Scientist: A glutamine midway along a helix stands out on this target, since several loops of the nanobody converge on it. The target is the S-adenosylmethionine decarboxylase proenzyme from Actinomycetes. What are the sequences?

Target: MSALAPIGEFHGRHVVAQLAGVEGALLDDVVYLEQALHMAAVEAGAKVRQVVSERFEPHGVTVVAILSESHATLHTYPEIGACYVDIFTCGDSADPENAVRVLLTALRPQTHESTTIERGMPSSADDQPQGAAR
Starting nanobody: DVQLQESGGGSVQAGGSLTLSCTASGLDISRYSIGWYRQAPGKERELIATILGGGTTLYKDSVQGRFIITRDNTGDNTKSTVTLQMNRLKPEDTAVYYCNTYNPSTQEETWGQGTRVTVSS

Modelled complex:
Amino acid sequence: MSALAPIGEFHGRHVVAQLAGVEGALLDDVVYLEQALHMAAVEAGAKVRQVVSERFEPHGVTVVAILSESHATLHTYPEIGACYVDIFTCGDSADPENAVRVLLTALRPQTHESTTIERGMPSSADDQPQGAAR
Amino acid sequence: DVQLQESGGGSVQAGGSLTLSCTASGLDISRYSIGWYRQAPGKERELIATILGGGTTLYKDSVQGRFIITRDNTGDNTKSTVTLQMNRLKPEDTAVYYCNTYNPSTQEETWGQGTRVTVSS
């Protein structure tokens, strides 16, 4: 029997997103944001190790979820209805776009933009010193 | 000391309905998310429905439109109840159903004991 795990490959998907037109009261609600980010990470298929948060004056919250070998974060700016999101997951089974989907449902922004970045070192057999920086 | 208890499981014919309840003590869950998970025989436990503290609900595609999660926040906050109304049940909905909550202050997940649902064709 072979155990086909993603051992030896270090790669991940990193979604950065910005949400606009979010109700300010949601963006100042620390407990809600902690719960929303926790559930977002679960829906991404990640294991949550710890959730920490900080409230700022006069407004705004940062929440960070430490995941097995990765992280998820959100930062809120209630004064302008904005939330900036950063979801990094490692491995083949995790999908950070599912985390964003949860946050869109939880925060109900009027608009959003997101970008997914693939991360991982090339294998030695595929080393490309002039890297296709594209 | 947080405790969750599920009830309402049982056997039903395909196409039927059941209502599950999750009752909490030791925590005011009116502000916390409650998730319903299920574990079918031989499968991993899967999250199927969530209600967040503000009332927002989330559903897995396989149950969307058939299951309805609601929260009763009237009365004693230490005895809040979340229900899962399950309609148009299919044999593939057969599973043990668990409710769950996560407390960020303690970093703890709390699980109920589970309630069995069997859907026969």
């Amino acid at each position: 029997m072979s155990a086909l795990a993603p051992i030896g490959e270090f790669h991940g998907r990193h979604v950065v997103a910005q949400l606009a037109g979010v109700e300010g009261a949601l963006l100042d609600d620390v407990v809600y944001l902690e719960q929303a980010l926790h559930m977002a990470a679960v829906e991404a298929g990640a294991k949550v190790r710890q959730v920490v948060s900080e409230r700022f004056e006069p407004h705004g919250v940062t929440v960070v979820a430490i995941l097995s070998e990765s992280h998820a974060t959100l930062h809120t700016y209630p004064e302008i209805g904005a939330c900036y999101v950063d979801i990094f997951t490692c491995g083949d089974s995790a999908d950070p776009e599912n985390a964003v989907r949860v946050l869109l449902t939880a925060l109900r922004p009027q608009t959003h933009e997101s970008t997914t970045i693939e991360r991982g070192m090339p294998s030695s057999a595929d080393d490309q010193p002039q890297g296709a920086a594209r | 000391d947080v405790q969750l208890q599920e009830s309402g499981g049982g056997s039903v014919q395909a196409g039927g309905s059941l209502t599950l309840s999750c009752t909490a003590s030791g925590l005011d869950i009116s502000r916390y998310s409650i998730g319903w998970y299920r574990q079918a025989p031989g499968k991993e436990r899967e999250l199927i429905a969530t209600i967040l503290g503000g009332g927002t609900t989330l559903y897995k595609d396989s149950v969307q439109g058939r299951f309805i999660i609601t929260r009763d926040n009237t009365g004693d906050n230490t005895k809040s109840t979340v229900t899962l109304q399950m309609n148009r049940l299919k044999p593939e909905d057969t599973a043990v159903y668990y409710c769950n909550t996560y407390n960020p202050s303690t970093q703890e997940e709390t699980w109920g004991q589970g309630t069995r649902v069997t859907v026969s064709s």

Colleague: That glutamine is the target's Gln35, and numbering simply runs along each chain as shown. In the starting model, the binder's Tyr32 and Ser33 (CDR1) and Tyr102 and Pro104 (CDR3) all touch it. CDR2 lies along neighboring helices, with Leu52 against the target's Tyr32, Met39 and Ala106. Every structure and outcome here is a prediction model's opinion of the interface, not a laboratory measurement.

Scientist: Trial 1 combines R31Q in CDR1, T56L in CDR2 and Y102G in CDR3. How does it compare with the starting design, the first incumbent?

Colleague: It is expected to reduce affinity greatly, so the incumbent stays. Arg31 loses its salt bridge with the target's Asp29, Thr56 its hydrogen bond to Arg108, and Tyr102 its packing on His38 and Val51. The binder also shifts, and Gln107 lets go of the target. Losing charge pairing and an aromatic ring together may explain the drop, but the three mutations can't be separated.

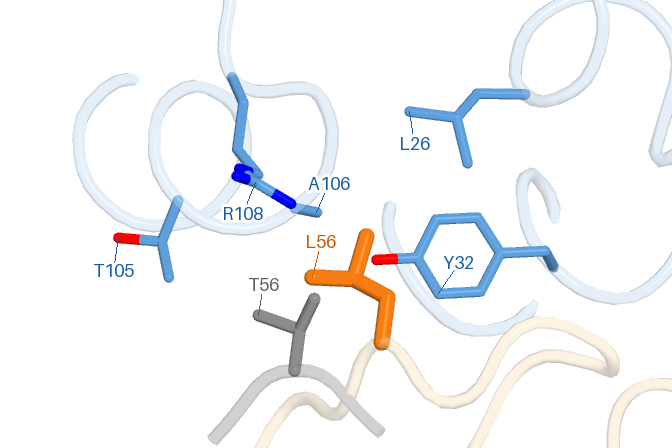
T56L in trial 1, with the old side chain gray, the new one orange and the target's Leu26, Tyr32, Thr105, Ala106 and Arg108 blue. Throughout, dashed lines are the polar contacts of just the one model drawn; some don't hold up in repeat predictions, and the text doesn't count them.

Scientist: Trial 2 is L52Y and G53A in CDR2, plus Y102N in CDR3. Does the incumbent survive that?

Colleague: It does: the combination is computed to be highly unfavorable. Leu52 had been buried among Tyr32, Met39 and Ala106 of the target, and Tyr102 against His38 and Val51. The model settles on no reliable placement for the variant, so there are no new contacts to explain the result.

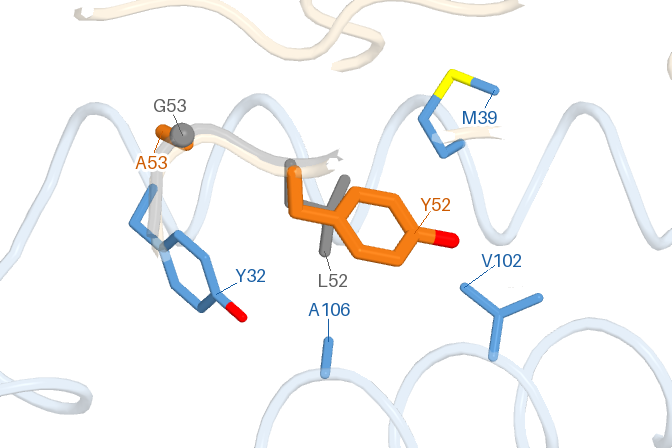
L52Y and G53A in trial 2, laid onto the earlier design's pose, near the target's Tyr32, Met39, Val102 and Ala106.

Scientist: Trial 3 is a single mutation, L58F, at the end of CDR2. Leu58 touches the target's Val102 and Thr105. What does a larger ring do?

Colleague: Almost nothing, by prediction: affinity is expected to be about the same, and the incumbent stays. Phe58 keeps both contacts and adds Met39. The extra greasy contact alone evidently doesn't register as a gain.

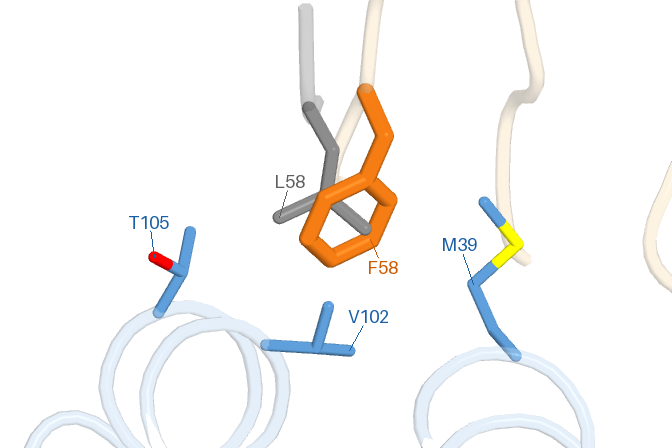
L58F in trial 3, with the target's Met39, Val102 and Thr105.

Scientist: Trial 4 has L58F again, now with P104H and Q107N in CDR3. Pro104 sits against Glu34 and Gln35. Better or worse?

Colleague: A predicted gain, and this becomes the incumbent. His104 keeps Pro104's contacts, reaches His38 and Val51 as well, and hydrogen-bonds to His38. Asn107 repeats Gln107's contacts, including the hydrogen bond to the backbone of Val51. A polar ring at 104 plausibly helps, but P104H was never tried alone.

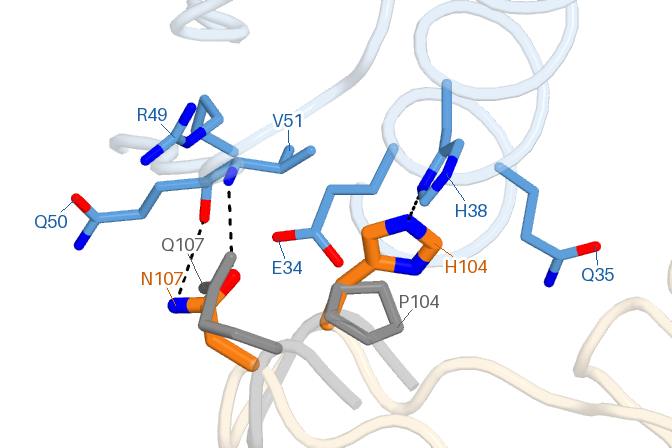
P104H and Q107N in trial 4, with the target's Glu34, Gln35, His38, Arg49, Gln50 and Val51.

Scientist: Trial 5 changes CDR1 with Y32A and S33R, and CDR2 with L52Y. In the incumbent, Tyr32 now rests on the target's Val31, and Leu52 on its Tyr32. What follows?

Colleague: A large predicted loss; the incumbent stays. Ser33 had been tucked against Gln35, with its backbone hydrogen-bonded there. Arginine is much bulkier, which may not suit that spot, but the model gives no dependable pose and the three mutations arrive together.

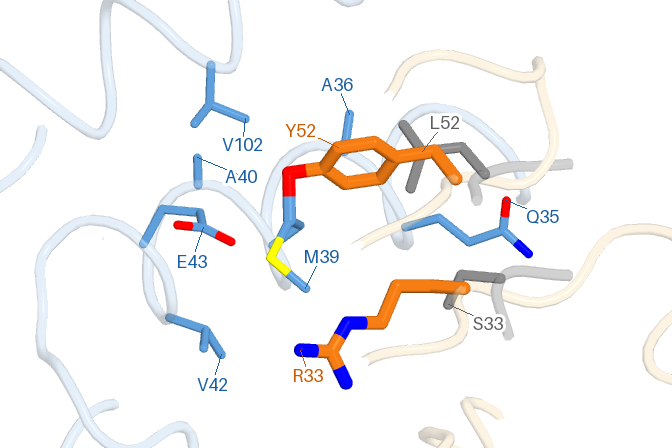
L52Y and S33R in trial 5, with the target's Gln35, Ala36, Met39, Ala40, Val42, Glu43 and Val102.

Scientist: Trial 6 isolates position 52 with L52I. Can such a close relative of leucine matter?

Colleague: It is computed to be unfavorable, so the incumbent stays. Ile52 keeps the target's Tyr32 and even adds Gln35, while Arg31 gains a contact with Val31. The contacts don't explain the loss.

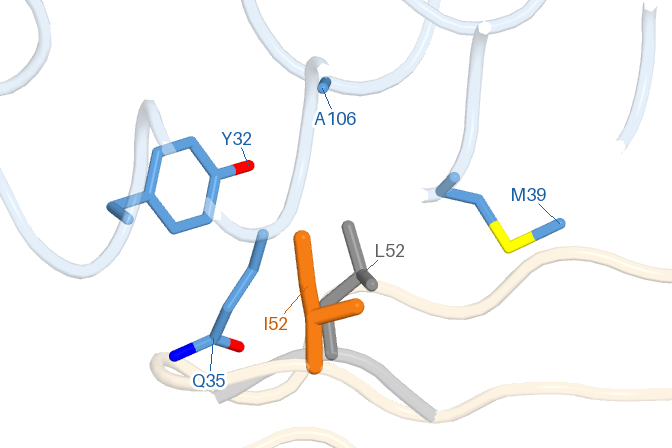
L52I in trial 6, with the target's Tyr32, Gln35, Met39 and Ala106.

Scientist: In trial 7, CDR1 takes S33D and CDR2 takes G53R and G54N. Gly53 currently offers a backbone hydrogen bond to Gln35. Does added polarity pay?

Colleague: No, affinity is expected to fall sharply, and the incumbent stays. The binder adopts a different pose: Asp33 leaves Gln35 for Thr105, and Asn54 hydrogen-bonds to Glu43. Arg53 ends up near the target's Arg101, where like charges should repel, though that can't be singled out as the cause.

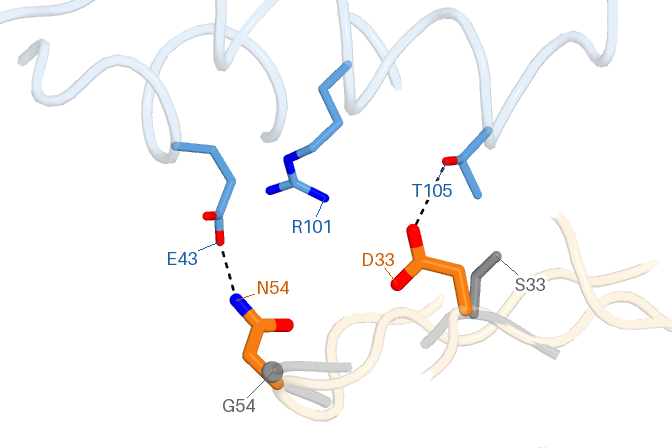
S33D and G54N in trial 7, with the old binder laid onto the new pose, near the target's Glu43, Arg101 and Thr105.

Scientist: Trial 8 is Y102D alone, in CDR3, where Tyr102 lies against His38. What happens?

Colleague: A large predicted loss, this time from one mutation; the incumbent stays. Asp102 still touches His38 and gains a backbone hydrogen bond to it, but neighboring His104 loses Glu34, Gln35 and its own bond to His38. The likely reason is that a small, charged side chain can't replace the tyrosine's ring.

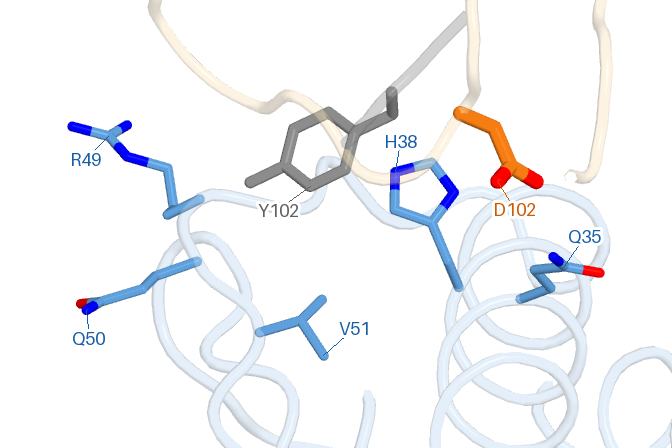
Y102D in trial 8, with the target's Gln35, His38, Arg49, Gln50 and Val51.

Scientist: Trial 9 stays within CDR2: L52Y, G53L and T56M. Thr56 has only light contact with Tyr32, Thr105 and Arg108. Any benefit?

Colleague: None predicted; the set is computed to be strongly unfavorable, and the incumbent stays. The backbone bond from Gly53 to Gln35 is among the contacts at stake. With no trustworthy pose for the variant, the cause stays open.

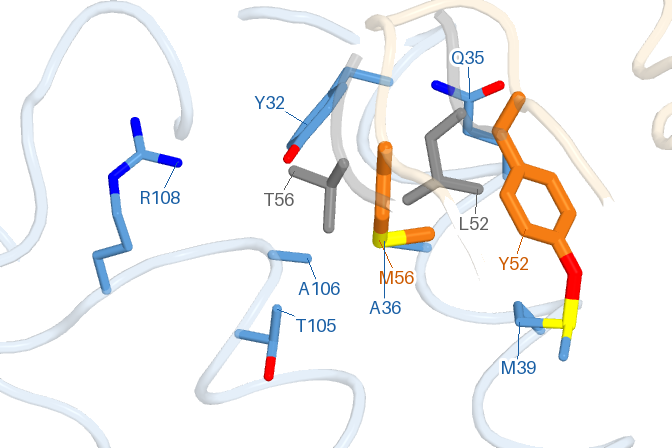
L52Y and T56M in trial 9, with the target's Tyr32, Gln35, Ala36, Met39, Thr105, Ala106 and Arg108.

Scientist: Trial 10 is G54M, also in CDR2. Gly54 only grazes the target's Tyr32. Does a long, greasy side chain help?

Colleague: Expected affinity is essentially unchanged, so the incumbent stays. Met54 does lie against Tyr32, but that one added contact seems to bring little.

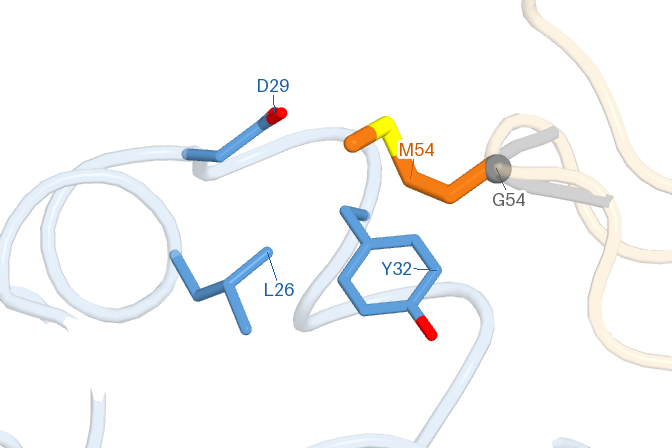
G54M in trial 10, with the target's Leu26, Asp29 and Tyr32.

Scientist: Trial 11 joins T50D and G54F in CDR2 to H104F in CDR3. His104 has that hydrogen bond to His38 to lose. Does it matter?

Colleague: The combination is predicted to be neutral, and the incumbent stays. Phe104 keeps all four neighbors, Glu34, Gln35, His38 and Val51, but not the hydrogen bond. Asp50 still touches Met39, and Phe54 covers Tyr32. Gains and losses may cancel out, but the trial can't show which.

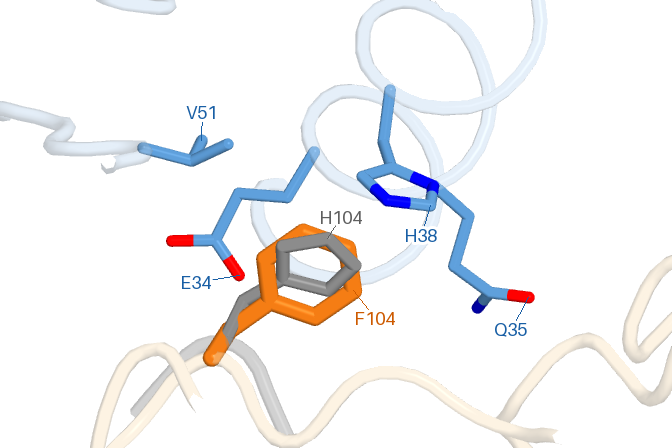
H104F in trial 11, with the target's Glu34, Gln35, His38 and Val51.

Scientist: Trial 12 puts two lysines into CDR2, T56K and F58K, beside L52I. Phe58 sits among Met39, Val102 and Thr105. How does that go?

Colleague: Badly, by prediction: a large loss, and the incumbent stays. Lysine's charge probably suits Phe58's largely greasy surroundings poorly. Still, L52I was already unfavorable alone, and no reliable pose emerges to check.

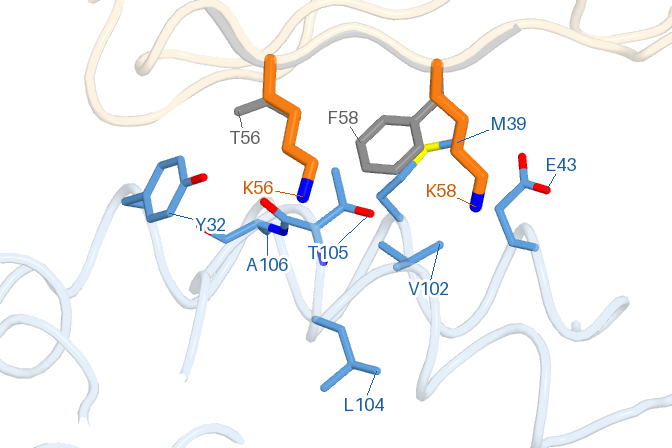
F58K and T56K in trial 12, laid onto the earlier design's pose, near the target's Tyr32, Met39, Glu43, Val102, Leu104, Thr105 and Ala106.

Scientist: Trial 13 brings R31M in CDR1, L52W in CDR2 and Y102V in CDR3. Could a big ring at 52 make up for the rest?

Colleague: Not here: affinity is expected to drop greatly, and the incumbent stays. Trp52 does reach Tyr32, Gln35, Ala36, Met39 and Ala106. But the backbone bonds from positions 31 and 53 to Gln35 disappear, and Val102 has only slight contact with His38. Losing the ring at 102 is a plausible contributor, as Y102D was costly alone.

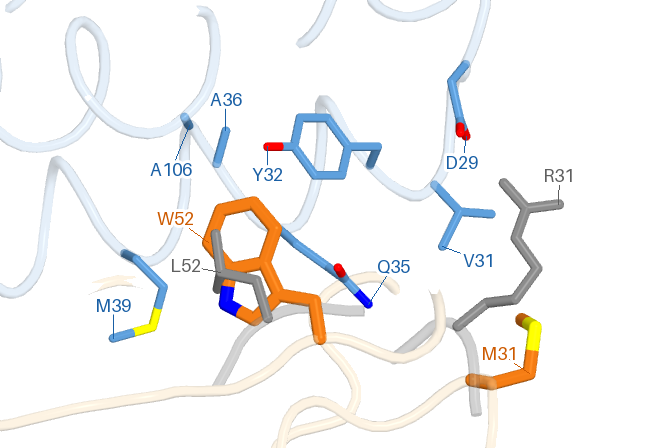
L52W and R31M in trial 13, with the target's Asp29, Val31, Tyr32, Gln35, Ala36, Met39 and Ala106.

Scientist: Trial 14 tests L52F by itself. What does phenylalanine do there?

Colleague: It is expected to enhance affinity, and it becomes the incumbent. Where Leu52 met only Tyr32, Phe52 also meets Gln35, Ala36, Met39 and Ala106. A flat, greasy ring seems to fill this helix surface better. Nearby, Tyr37 and Leu47 of the framework now touch Val42.

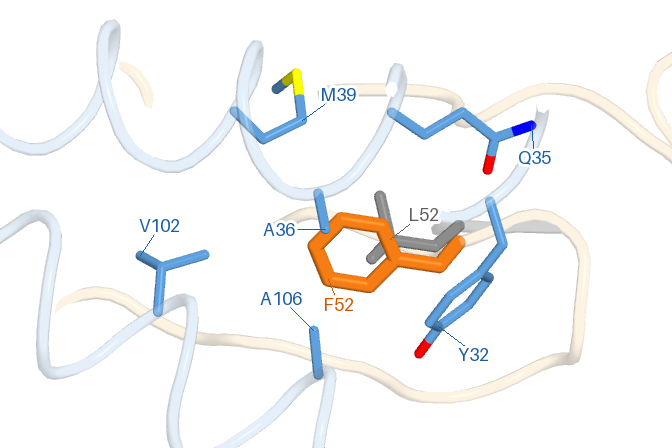
L52F in trial 14, with the target's Tyr32, Gln35, Ala36, Met39, Val102 and Ala106.

Scientist: Trial 15 changes Y32N in CDR1 and G53K and G54Y in CDR2. All three positions have only faint contact with the target. Does the set add anything?

Colleague: Yes, a predicted gain, and it takes over as the incumbent. Lys53 forms a salt bridge with Asp29, Tyr54 covers Leu26 and Tyr32 and hydrogen-bonds to Asp29, and Asn32 hydrogen-bonds to Gln35. His104 gives up its bond to His38. Opposite charges meeting at Asp29 probably help, but the credit belongs to the set.

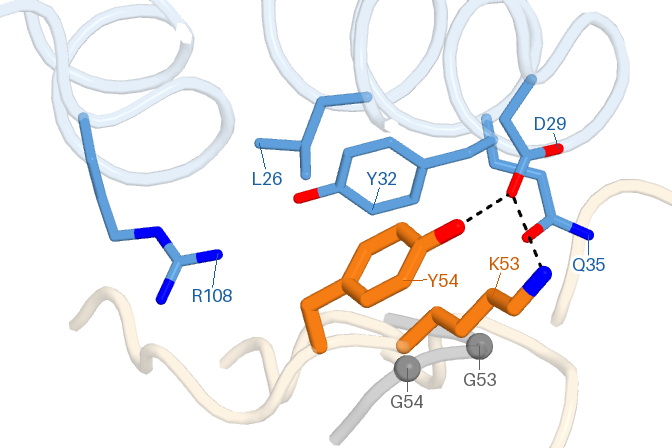
G54Y and G53K in trial 15, with the target's Leu26, Asp29, Tyr32, Gln35 and Arg108.

Scientist: Trial 16 is N32P in CDR1 with Y54N and T56S in CDR2. Thr56 now hydrogen-bonds to the backbone of Thr105. Do smaller side chains serve as well?

Colleague: No, the set is computed to be unfavorable, and the incumbent stays. Pro32 loses the hydrogen bond to Gln35. Asn54 gives up Leu26 and Asp29 for hydrogen bonds to Tyr32 and the backbone of Ala106. Ser56 largely keeps its role. The lost tyrosine ring may matter, though the trial doesn't isolate it.

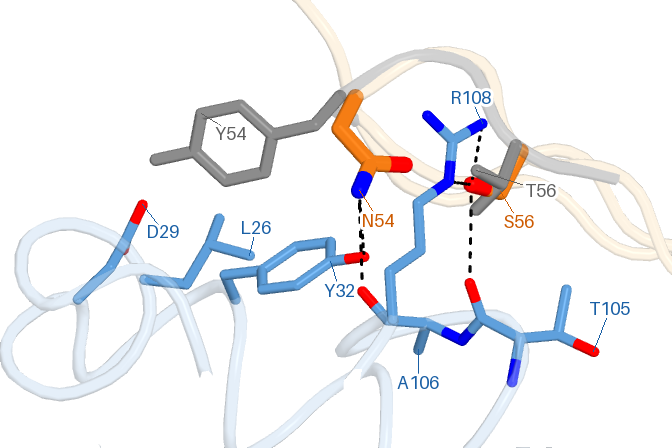
Y54N and T56S in trial 16, with the target's Leu26, Asp29, Tyr32, Thr105, Ala106 and Arg108.

Scientist: Which design finishes as the overall best?

Colleague: The one from trial 15, with a large predicted gain over the start. It carries Y32N, L52F, G53K, G54Y, L58F, P104H and Q107N.

Final nanobody: DVQLQESGGGSVQAGGSLTLSCTASGLDISRNSIGWYRQAPGKERELIATIFKYGTTFYKDSVQGRFIITRDNTGDNTKSTVTLQMNRLKPEDTAVYYCNTYNHSTNEETWGQGTRVTVSS

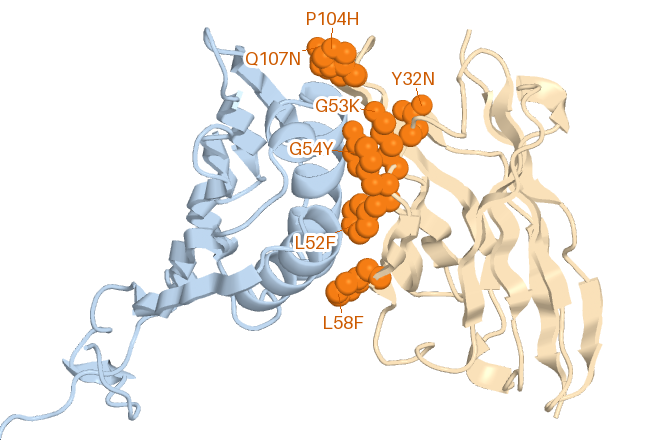
The whole final complex, with the target pale blue, the binder pale orange and the side chains that differ from the start shown as orange spheres.

Scientist: So what does this target want from a binder?

Colleague: The predictions favor an aromatic, greasy center. At 52, phenylalanine is the clearest gain; isoleucine alone is unfavorable, and tyrosine and tryptophan appear only in losing combinations. At 102, they favor keeping tyrosine: aspartate alone is costly, and glycine, asparagine and valine all sit in sets with large losses.

Scientist: And around that center?

Colleague: Near Asp29, they favor Lys53 and Tyr54 as a pair, untested separately; at 54, methionine alone is neutral. Position 104 accepts a ring, histidine or phenylalanine, each seen only in company. Phe58 is neutral alone, while lysine there belongs to a failed set. Beside Gln35, the predictions favor small, polar Asn32 and Ser33; arginine and aspartate at 33 occur only in losing sets. Thr56 is best left alone, with the same caveat about combinations.

Scientist: What should be avoided?

Colleague: Losing the ring at 102, above all. It also looks wise to avoid placing positive charge near Arg101, or trusting contact lists alone: Ile52 gains a contact and is still predicted to be worse.